Designing a minibinder for a 2Fe-2S ferredoxin-type domain

How can a small protein hold on to a mostly helical surface crowded with charged and polar side chains? Such groups are already well served by water, so a binder must offer good partners for any that it buries. The surface here belongs to a 2Fe-2S ferredoxin-type domain-containing protein from a Gammaproteobacteria bacterium. All structures and outcomes below are computed predictions, untested by experiment.

Target sequence: MAKQQMSITVNGDLHELLVSDRQTLLDVIRDQLSLTGTKRGCTTGACGVCTINNEQGEAIFSCLTHALEWDGESITTIEGLESNGELDAMQTAFIEHGALQCGFCTPGVIMSAKAVVNKYPQPTEEQINAGMAGVLCRCTGHIKVKQAIRNDHRIRTRAHQND

Starting binder sequence: PLSRANREYLLREMDKIADETESALVRRLMKRQVERLKREGFKYAEEVENAMVEIEDQLTDHRDKMALDRAYDRLMRVVDEVEAEENQ

This is the structural model for those sequences.
Amino acid sequence: MAKQQMSITVNGDLHELLVSDRQTLLDVIRDQLSLTGTKRGCTTGACGVCTINNEQGEAIFSCLTHALEWDGESITTIEGLESNGELDAMQTAFIEHGALQCGFCTPGVIMSAKAVVNKYPQPTEEQINAGMAGVLCRCTGHIKVKQAIRNDHRIRTRAHQND
Amino acid sequence: PLSRANREYLLREMDKIADETESALVRRLMKRQVERLKREGFKYAEEVENAMVEIEDQLTDHRDKMALDRAYDRLMRVVDEVEAEENQ
């Protein structure tokens, strides 16, 4: 089976890869780049555990898109949120509010939450619910997760002042 | 901090939402928190949100957790309205 060369920037690092036209972005992230924080779940868009962010900070279900569509693009996975040994404000917010779920769901929840605040730094309840619909719905409502999302701005402002 | 008028409005809406929830347990716990917030006072919308988190920690039944989540969503829409008004 013939493979095509592609380039993709993941978490700021450029990768040049040989991929087949049947590989999903999730396949590349997990199997070729060994970035296993992005989880393989339902593969239908129902669970959201495969969520990553595109260059614009939007949520992408990596299991629903072919890898070759991302030639020349940039993405961020959960592994890319930590910078210089410091957690991202959203990761800190989840810890401070006790919003941690099992390790399987948490990466997708955090990446979806990042997409919300990338678009709306101080989101309303409707904006939070709309952005989190693909990832919060299955187990229970998680008030602590929504609380963490609201407080990302406060933590980000605190971290900025410590520069 | 919220104005007195907005604090009173927020508590009135929280009490209304509690009356409309499908869970008798969630209703009782929310009413208890409304009475506590009236008695002790509060300044920030976060204190109302934290009261809902305290209720969540007391629930074990999935149906009660879902009822609380729906009540929380309604309450936070009111919070969003109140905070938008305060920022004008």

The binder has 88 residues and meets the target with its third and fourth helices. Every substitution is in the binder, and every residue numbered above 88 is the target's. Each variant is made from, and compared with, the best design so far, called the template.

1. What happens with leucine in place of both Glu56 and Asp69? Glu56, in helix 3, lies against Ile143 and hydrogen-bonds to its backbone, while Asp69, in helix 4, touches Gly141 and forms a salt bridge with Lys146. The pair is predicted to impair binding, and no reliable pose emerges. Leucine can make neither polar contact, which may explain the loss, though the two substitutions cannot be judged separately.

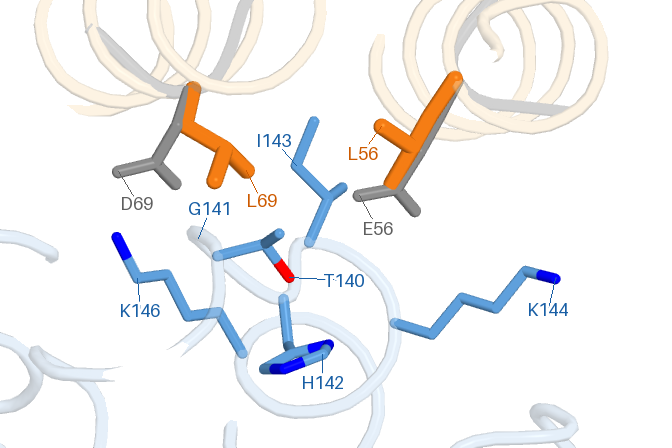
Leucines at 56 and 69, laid onto the template's pose near Gly141, Ile143 and Lys146, with old side chains gray, new ones orange and target residues blue. Dashes in these pictures mark polar contacts in a single prediction; the discussion ignores those that don't recur across predictions.

2. How does the binder fare with aspartate in place of Glu49 and tryptophan in place of Asp80? Glu49, in helix 3, rests on Gln147. Asp80, in helix 4, touches Thr124 and hydrogen-bonds to the backbone of Glu125. This variant is predicted to impair binding and cannot be placed with confidence. Shorter reach at 49 could be responsible, as could a bulky ring replacing a hydrogen-bond acceptor at 80.

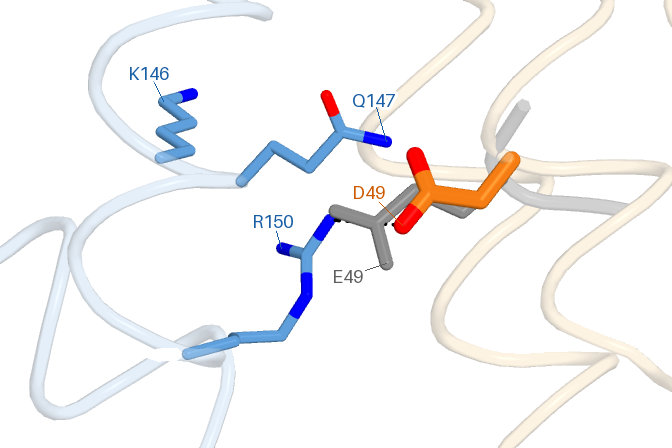
Aspartate in place of Glu49, with target Lys146, Gln147 and Arg150.

3. What about glutamine in place of Glu49 and arginine in place of Met76? Glu49 contacts Gln147, and Met76, in helix 4, lies against Glu125 and Arg150. Together they are predicted to impair binding, leaving the pose uncertain. Both make the binder more positive near Arg150, so repulsion is plausible, but neither is tested alone.

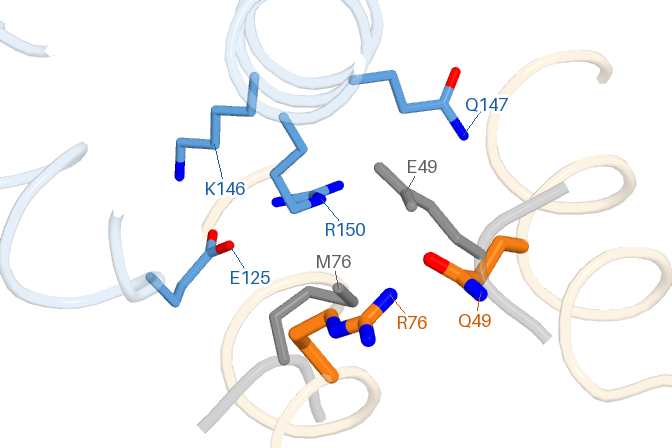
Glutamine at 49 and arginine at 76, with target Glu125, Gln147 and Arg150.

4. What does serine do in place of Val53, which sits in helix 3 against Lys144? It is predicted to improve binding, and the variant becomes the template. Ser53 hydrogen-bonds to Lys144 and Gln147, and its backbone also bonds to Lys144. Elsewhere, His62 gains contact with Arg138 and Glu49 leaves Gln147. A small hydroxyl side chain probably suits these polar neighbours better than valine's methyl groups.

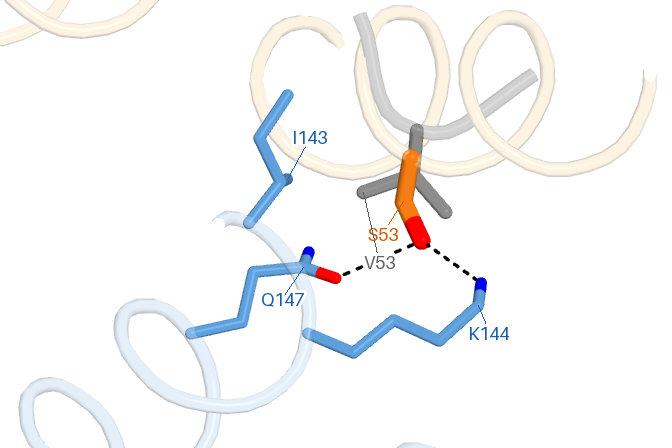
Serine in place of Val53, with target Ile143, Lys144 and Gln147.

5. What follows from aspartate in place of His62 and phenylalanine in place of Tyr72, both in helix 4? His62 touches and hydrogen-bonds to Arg138, and Tyr72 lies on Ile143 and Lys146. Predicted binding is essentially unchanged, so the template stays. Asp62 forms a salt bridge with Arg138, and Phe72 keeps the tyrosine's contacts. The ring seems to matter more than its hydroxyl, unless opposing effects cancel.

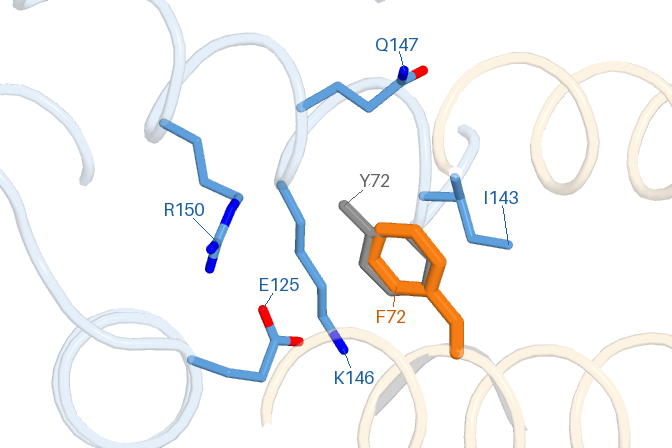
Phenylalanine in place of Tyr72, with target Ile143, Lys146 and Arg150.

6. How does the interface respond to glutamate in place of Asn50 and alanine in place of Ser53? Both original residues, in helix 3, hydrogen-bond to Gln147, and Ser53 also bonds to Lys144. The combination is predicted to impair binding, with no dependable pose. Losing the serine hydroxyl is a reasonable explanation, although the longer, charged residue at 50 may contribute.

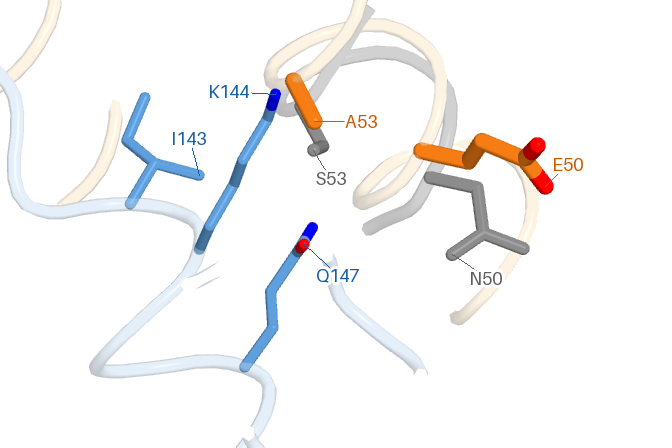
Glutamate at 50 and alanine at 53, with target Ile143, Lys144 and Gln147.

7. What is the effect of glutamate in place of both His62 and Asp69? His62 hydrogen-bonds to Arg138, while Asp69 now touches His142 and pairs with Lys146. This pair is predicted to improve binding, and both substitutions are carried forward. Each glutamate forms a salt bridge with Arg138, and Glu69 touches Gly141. Glu46 gains contact with Arg154, while Asp73 loses its bridge to Lys146. Two long acids converging on one arginine may explain the gain, which neither can claim alone.

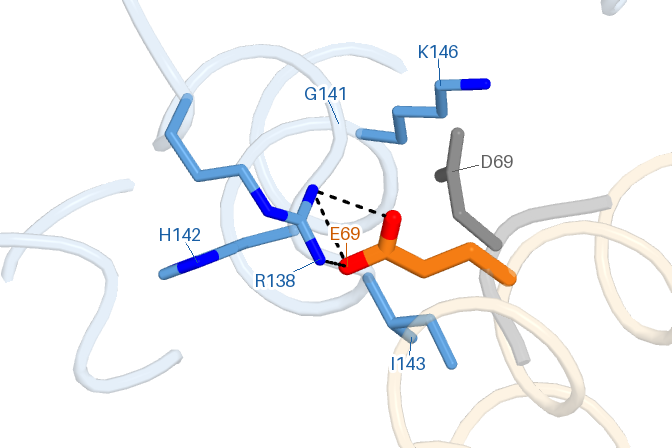
Glutamate in place of Asp69, with target Arg138, Gly141, His142 and Lys146.

8. What comes of lysine in place of Glu56 and aspartate in place of Glu83? Glu56 contacts Ile143 and bonds to its backbone, whereas Glu83, in helix 4, only grazes Arg154. The variant is predicted to impair binding severely and finds no convincing pose. Charge reversal near Lys144 looks the likelier cause, but this pair cannot establish that.

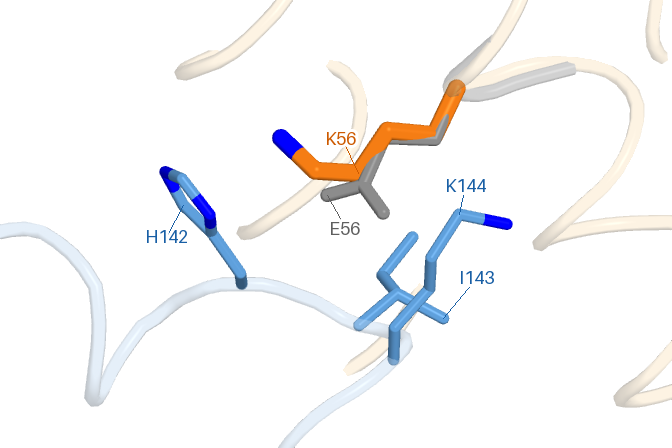
Lysine in place of Glu56, laid onto the template's pose beside target His142, Ile143 and Lys144.

9. What happens in helix 4 with leucine in place of Arg77 and glutamate in place of Asp80? Arg77 forms a salt bridge with Glu126. Asp80 touches Thr124, bonds to the Glu125 backbone and pairs with Arg150. These substitutions are predicted to impair binding greatly. Glu80 keeps the aspartate's contacts, but Leu77 merely brushes Glu125, and Asp73 loses a hydrogen bond to Asn129. The missing bridge to Glu126 is the obvious suspect, though the longer acid could also shift the helix.

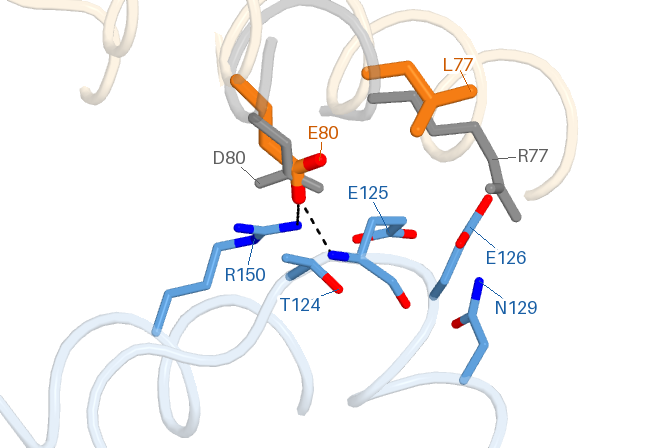
Leucine at 77 and glutamate at 80, with target Thr124, Glu125, Glu126 and Arg150.

10. What does aspartate do in place of Asn50, a hydrogen-bond partner of Gln147? It is predicted to leave binding about the same and is not adopted. Asp50 also bonds to Gln147. The two side chains are similar in size and both offer an acceptor oxygen, which may be all this contact needs.

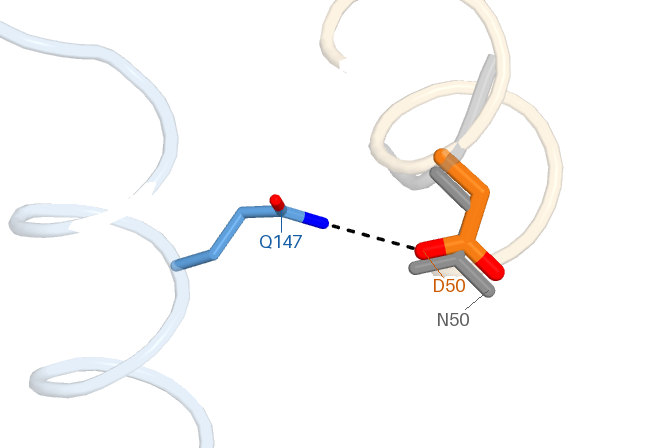
Aspartate in place of Asn50, with target Gln147.

11. What if lysine in place of Glu56, the partner of the Ile143 backbone, is the only substitution? On its own it is predicted to impair binding severely. Lys56 makes only glancing contact with Gly141 and His142, and both Glu62 and Glu69 lose their bridges to Arg138. Lysine cannot accept the backbone hydrogen bond and brings positive charge to an already basic patch, apparently disturbing the neighbouring contacts too.

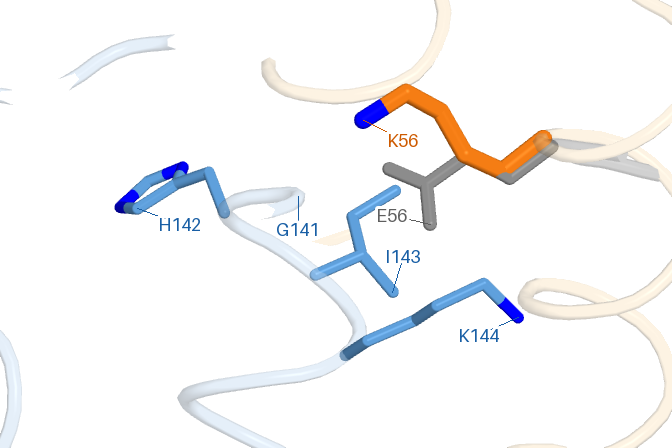
Lysine in place of Glu56, with target Gly141, His142, Ile143 and Lys144.

12. How does alanine fare in place of Glu46, which reaches from helix 3 to lie against Arg154 and form a salt bridge with it? The substitution is predicted to impair binding. Ala46 scarcely reaches Arg154, Glu69 switches from Arg138 to Lys146, and Asp73 trades Asn129 for Lys146. Alanine removes both charge and bulk, so either loss could matter.

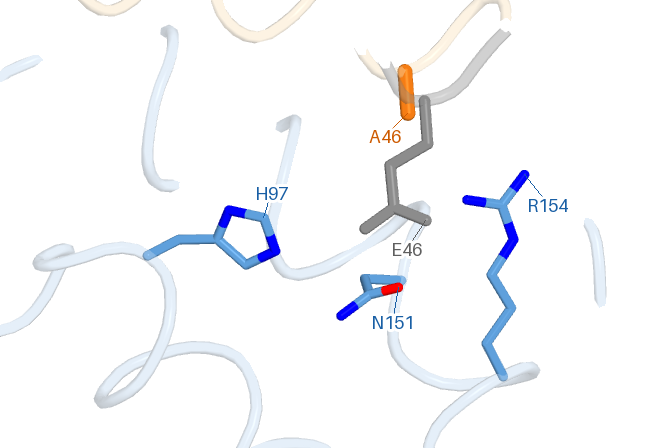
Alanine in place of Glu46, with target His97, Asn151 and Arg154.

13. What about arginine in place of Tyr9 and isoleucine in place of Glu46? Tyr9, in helix 1, has no lasting target contact, while Glu46 touches and pairs with Arg154. The variant is predicted to improve binding and becomes the template. Ile46 lies against Arg154, and Arg9 makes no steady contact. Glu49 regains Gln147 and bonds to Asn151, Ser53 loses its bond to Gln147, and Glu69 moves from Arg138 to Lys146. Set beside the alanine result, this suggests that bulk against the arginine matters more than charge, although Arg9 may contribute indirectly.

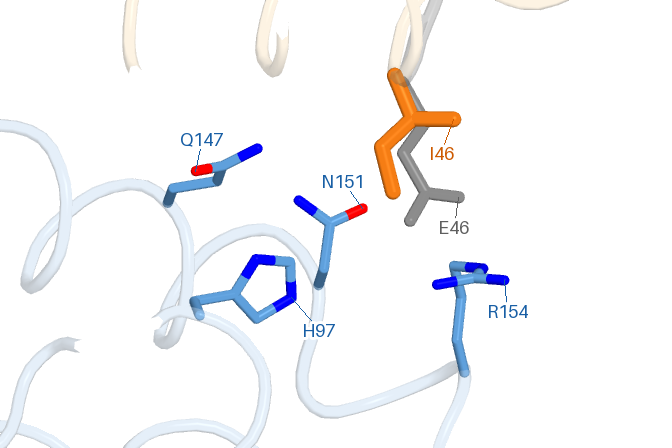
Isoleucine in place of Glu46, with target Gln147, Asn151 and Arg154.

14. What is the effect of proline in place of Glu49, which now touches Gln147 and hydrogen-bonds to Asn151? Proline is predicted to impair binding drastically, and no trustworthy pose remains. It cannot reproduce the side-chain bond, and with no backbone amide hydrogen it may also distort helix 3.

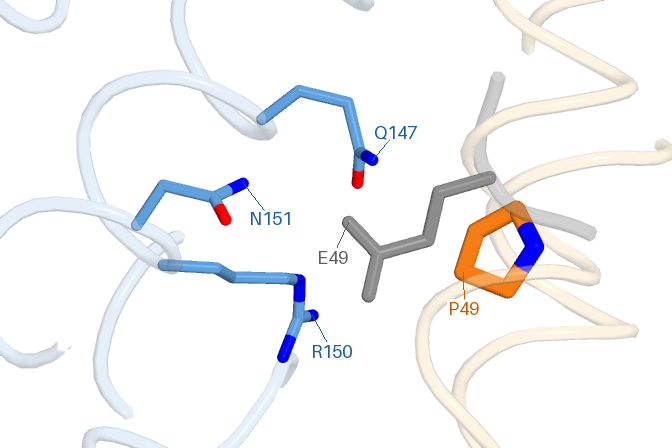
Proline in place of Glu49, with target Gln147, Arg150 and Asn151.

15. What results from tryptophan in place of Asp57, the helix 3 residue that forms a salt bridge with Lys144? This is predicted to impair binding greatly. Trp57 does lie against Lys144, but the bridge is gone and Ser53 loses a hydrogen bond to the same lysine. Ring contact appears to be poor compensation for those polar partners.

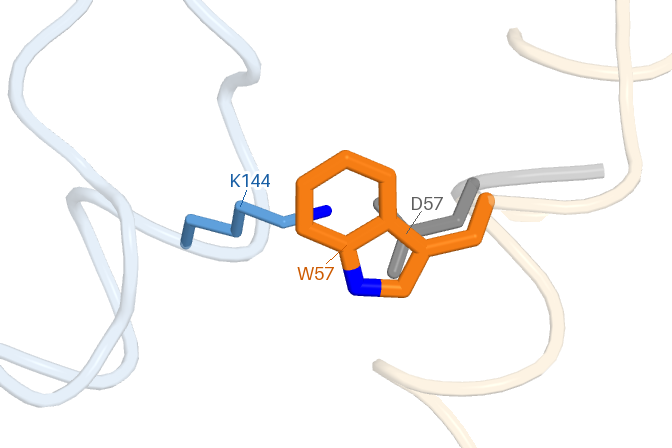
Tryptophan in place of Asp57, with target Lys144.

16. How does isoleucine do in place of Glu69, currently paired with Lys146? It is predicted to impair binding. Ile69 makes only slight contact with Ile143, and Asp73 exchanges its bridge to Lys146 for a hydrogen bond to Asn129. The lysine thus loses both acidic partners with little nonpolar contact in return, a likely cost that also fits the leucine in variant 1.

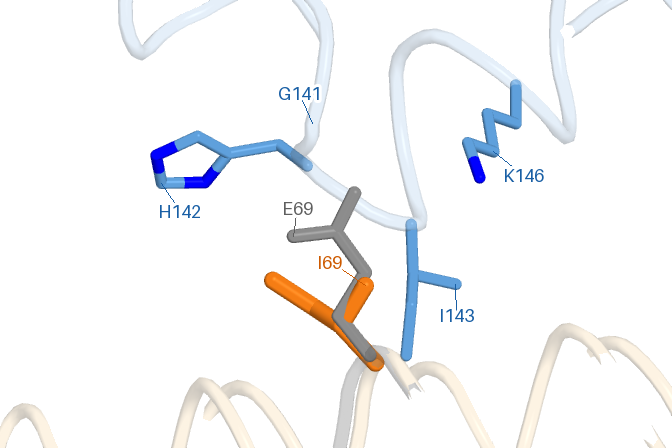
Isoleucine in place of Glu69, with target Gly141, Ile143 and Lys146.

17. What happens with valine in place of Glu49, the residue contacting Gln147 and Asn151? Valine is predicted to impair binding severely, leaving no well-defined pose. It keeps the backbone amide hydrogen, so proline's peculiar backbone is probably not the whole story. Together with the paired aspartate and glutamine variants, this suggests that both the reach and the acid group of glutamate count.

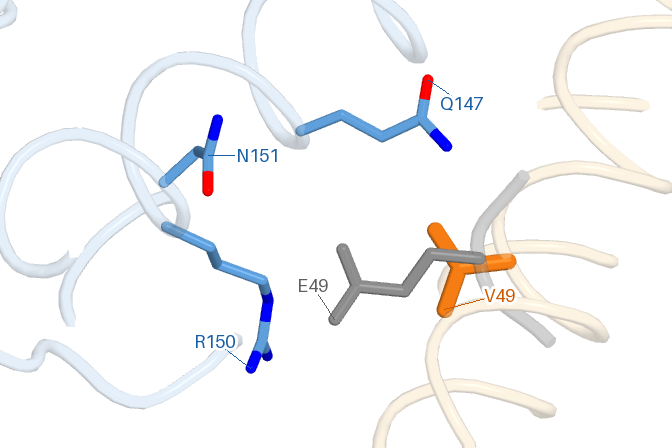
Valine in place of Glu49, with target Gln147, Arg150 and Asn151.

18. What does aspartate do in place of Glu56, which in this template lies against Ile143 without the backbone hydrogen bond? The substitution is predicted to improve binding and is kept. Asp56 still touches Ile143, while Asp73 gains a bond to Asn129 and Glu69 loses its bridge to Lys146. These contacts do not clearly explain the gain. Unlike leucine or lysine, aspartate retains the negative charge, and its shorter side chain may fit more easily.

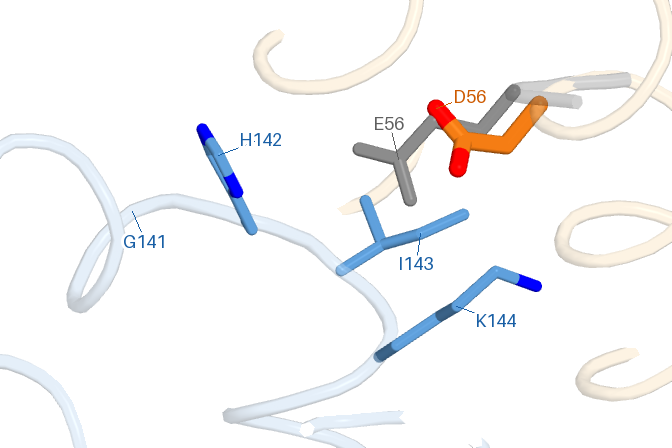
Aspartate in place of Glu56, with target Gly141, His142, Ile143 and Lys144.

Variant 18 is the best design overall, with a confidently modelled interface and predicted binding far better than the starting binder's. It carries Arg9, Ile46, Ser53, Asp56, Glu62 and Glu69.

Final binder sequence: PLSRANRERLLREMDKIADETESALVRRLMKRQVERLKREGFKYAIEVENAMSEIDDQLTDERDKMALERAYDRLMRVVDEVEAEENQ

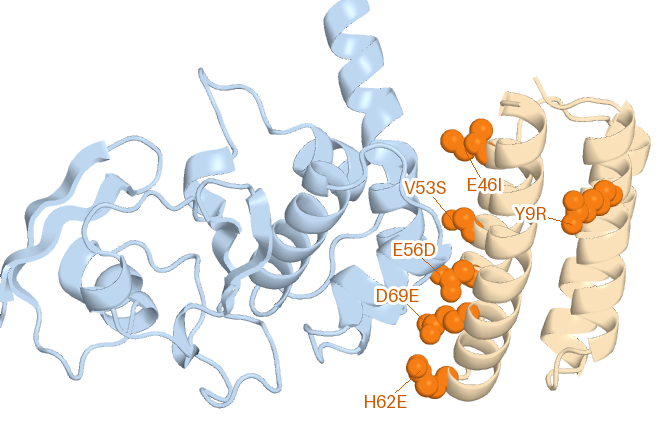
The final complex, with the target pale blue, the binder pale orange and side chains that differ from the start as orange spheres.

What does this target want from a binder? The predictions favor a largely acidic, polar face with a few larger nonpolar contacts. On helix 3, they favor isoleucine at 46 against Arg154, glutamate at 49 reaching Asn151, and asparagine or aspartate at 50 for Gln147. Serine at 53 and aspartate at 57 share Lys144, while a short acid at 56 sits against Ile143.

On helix 4, they favor an acid at 62 for Arg138, glutamate at 69, whose partners vary between models, and an aromatic ring at 72 over Ile143 and Lys146. Asp73 engages Asn129 and Lys146, Met76 lies on Glu125 and Arg150, and Asp80 meets the Glu125 backbone and Arg150, though none of these three is tested alone. Arg77 may be worth retaining, although its bridge to Glu126 is not among the final contacts.

The predictions argue against positive charge at 56, proline or valine at 49, alanine at 46, tryptophan at 57 and aliphatic side chains at 69.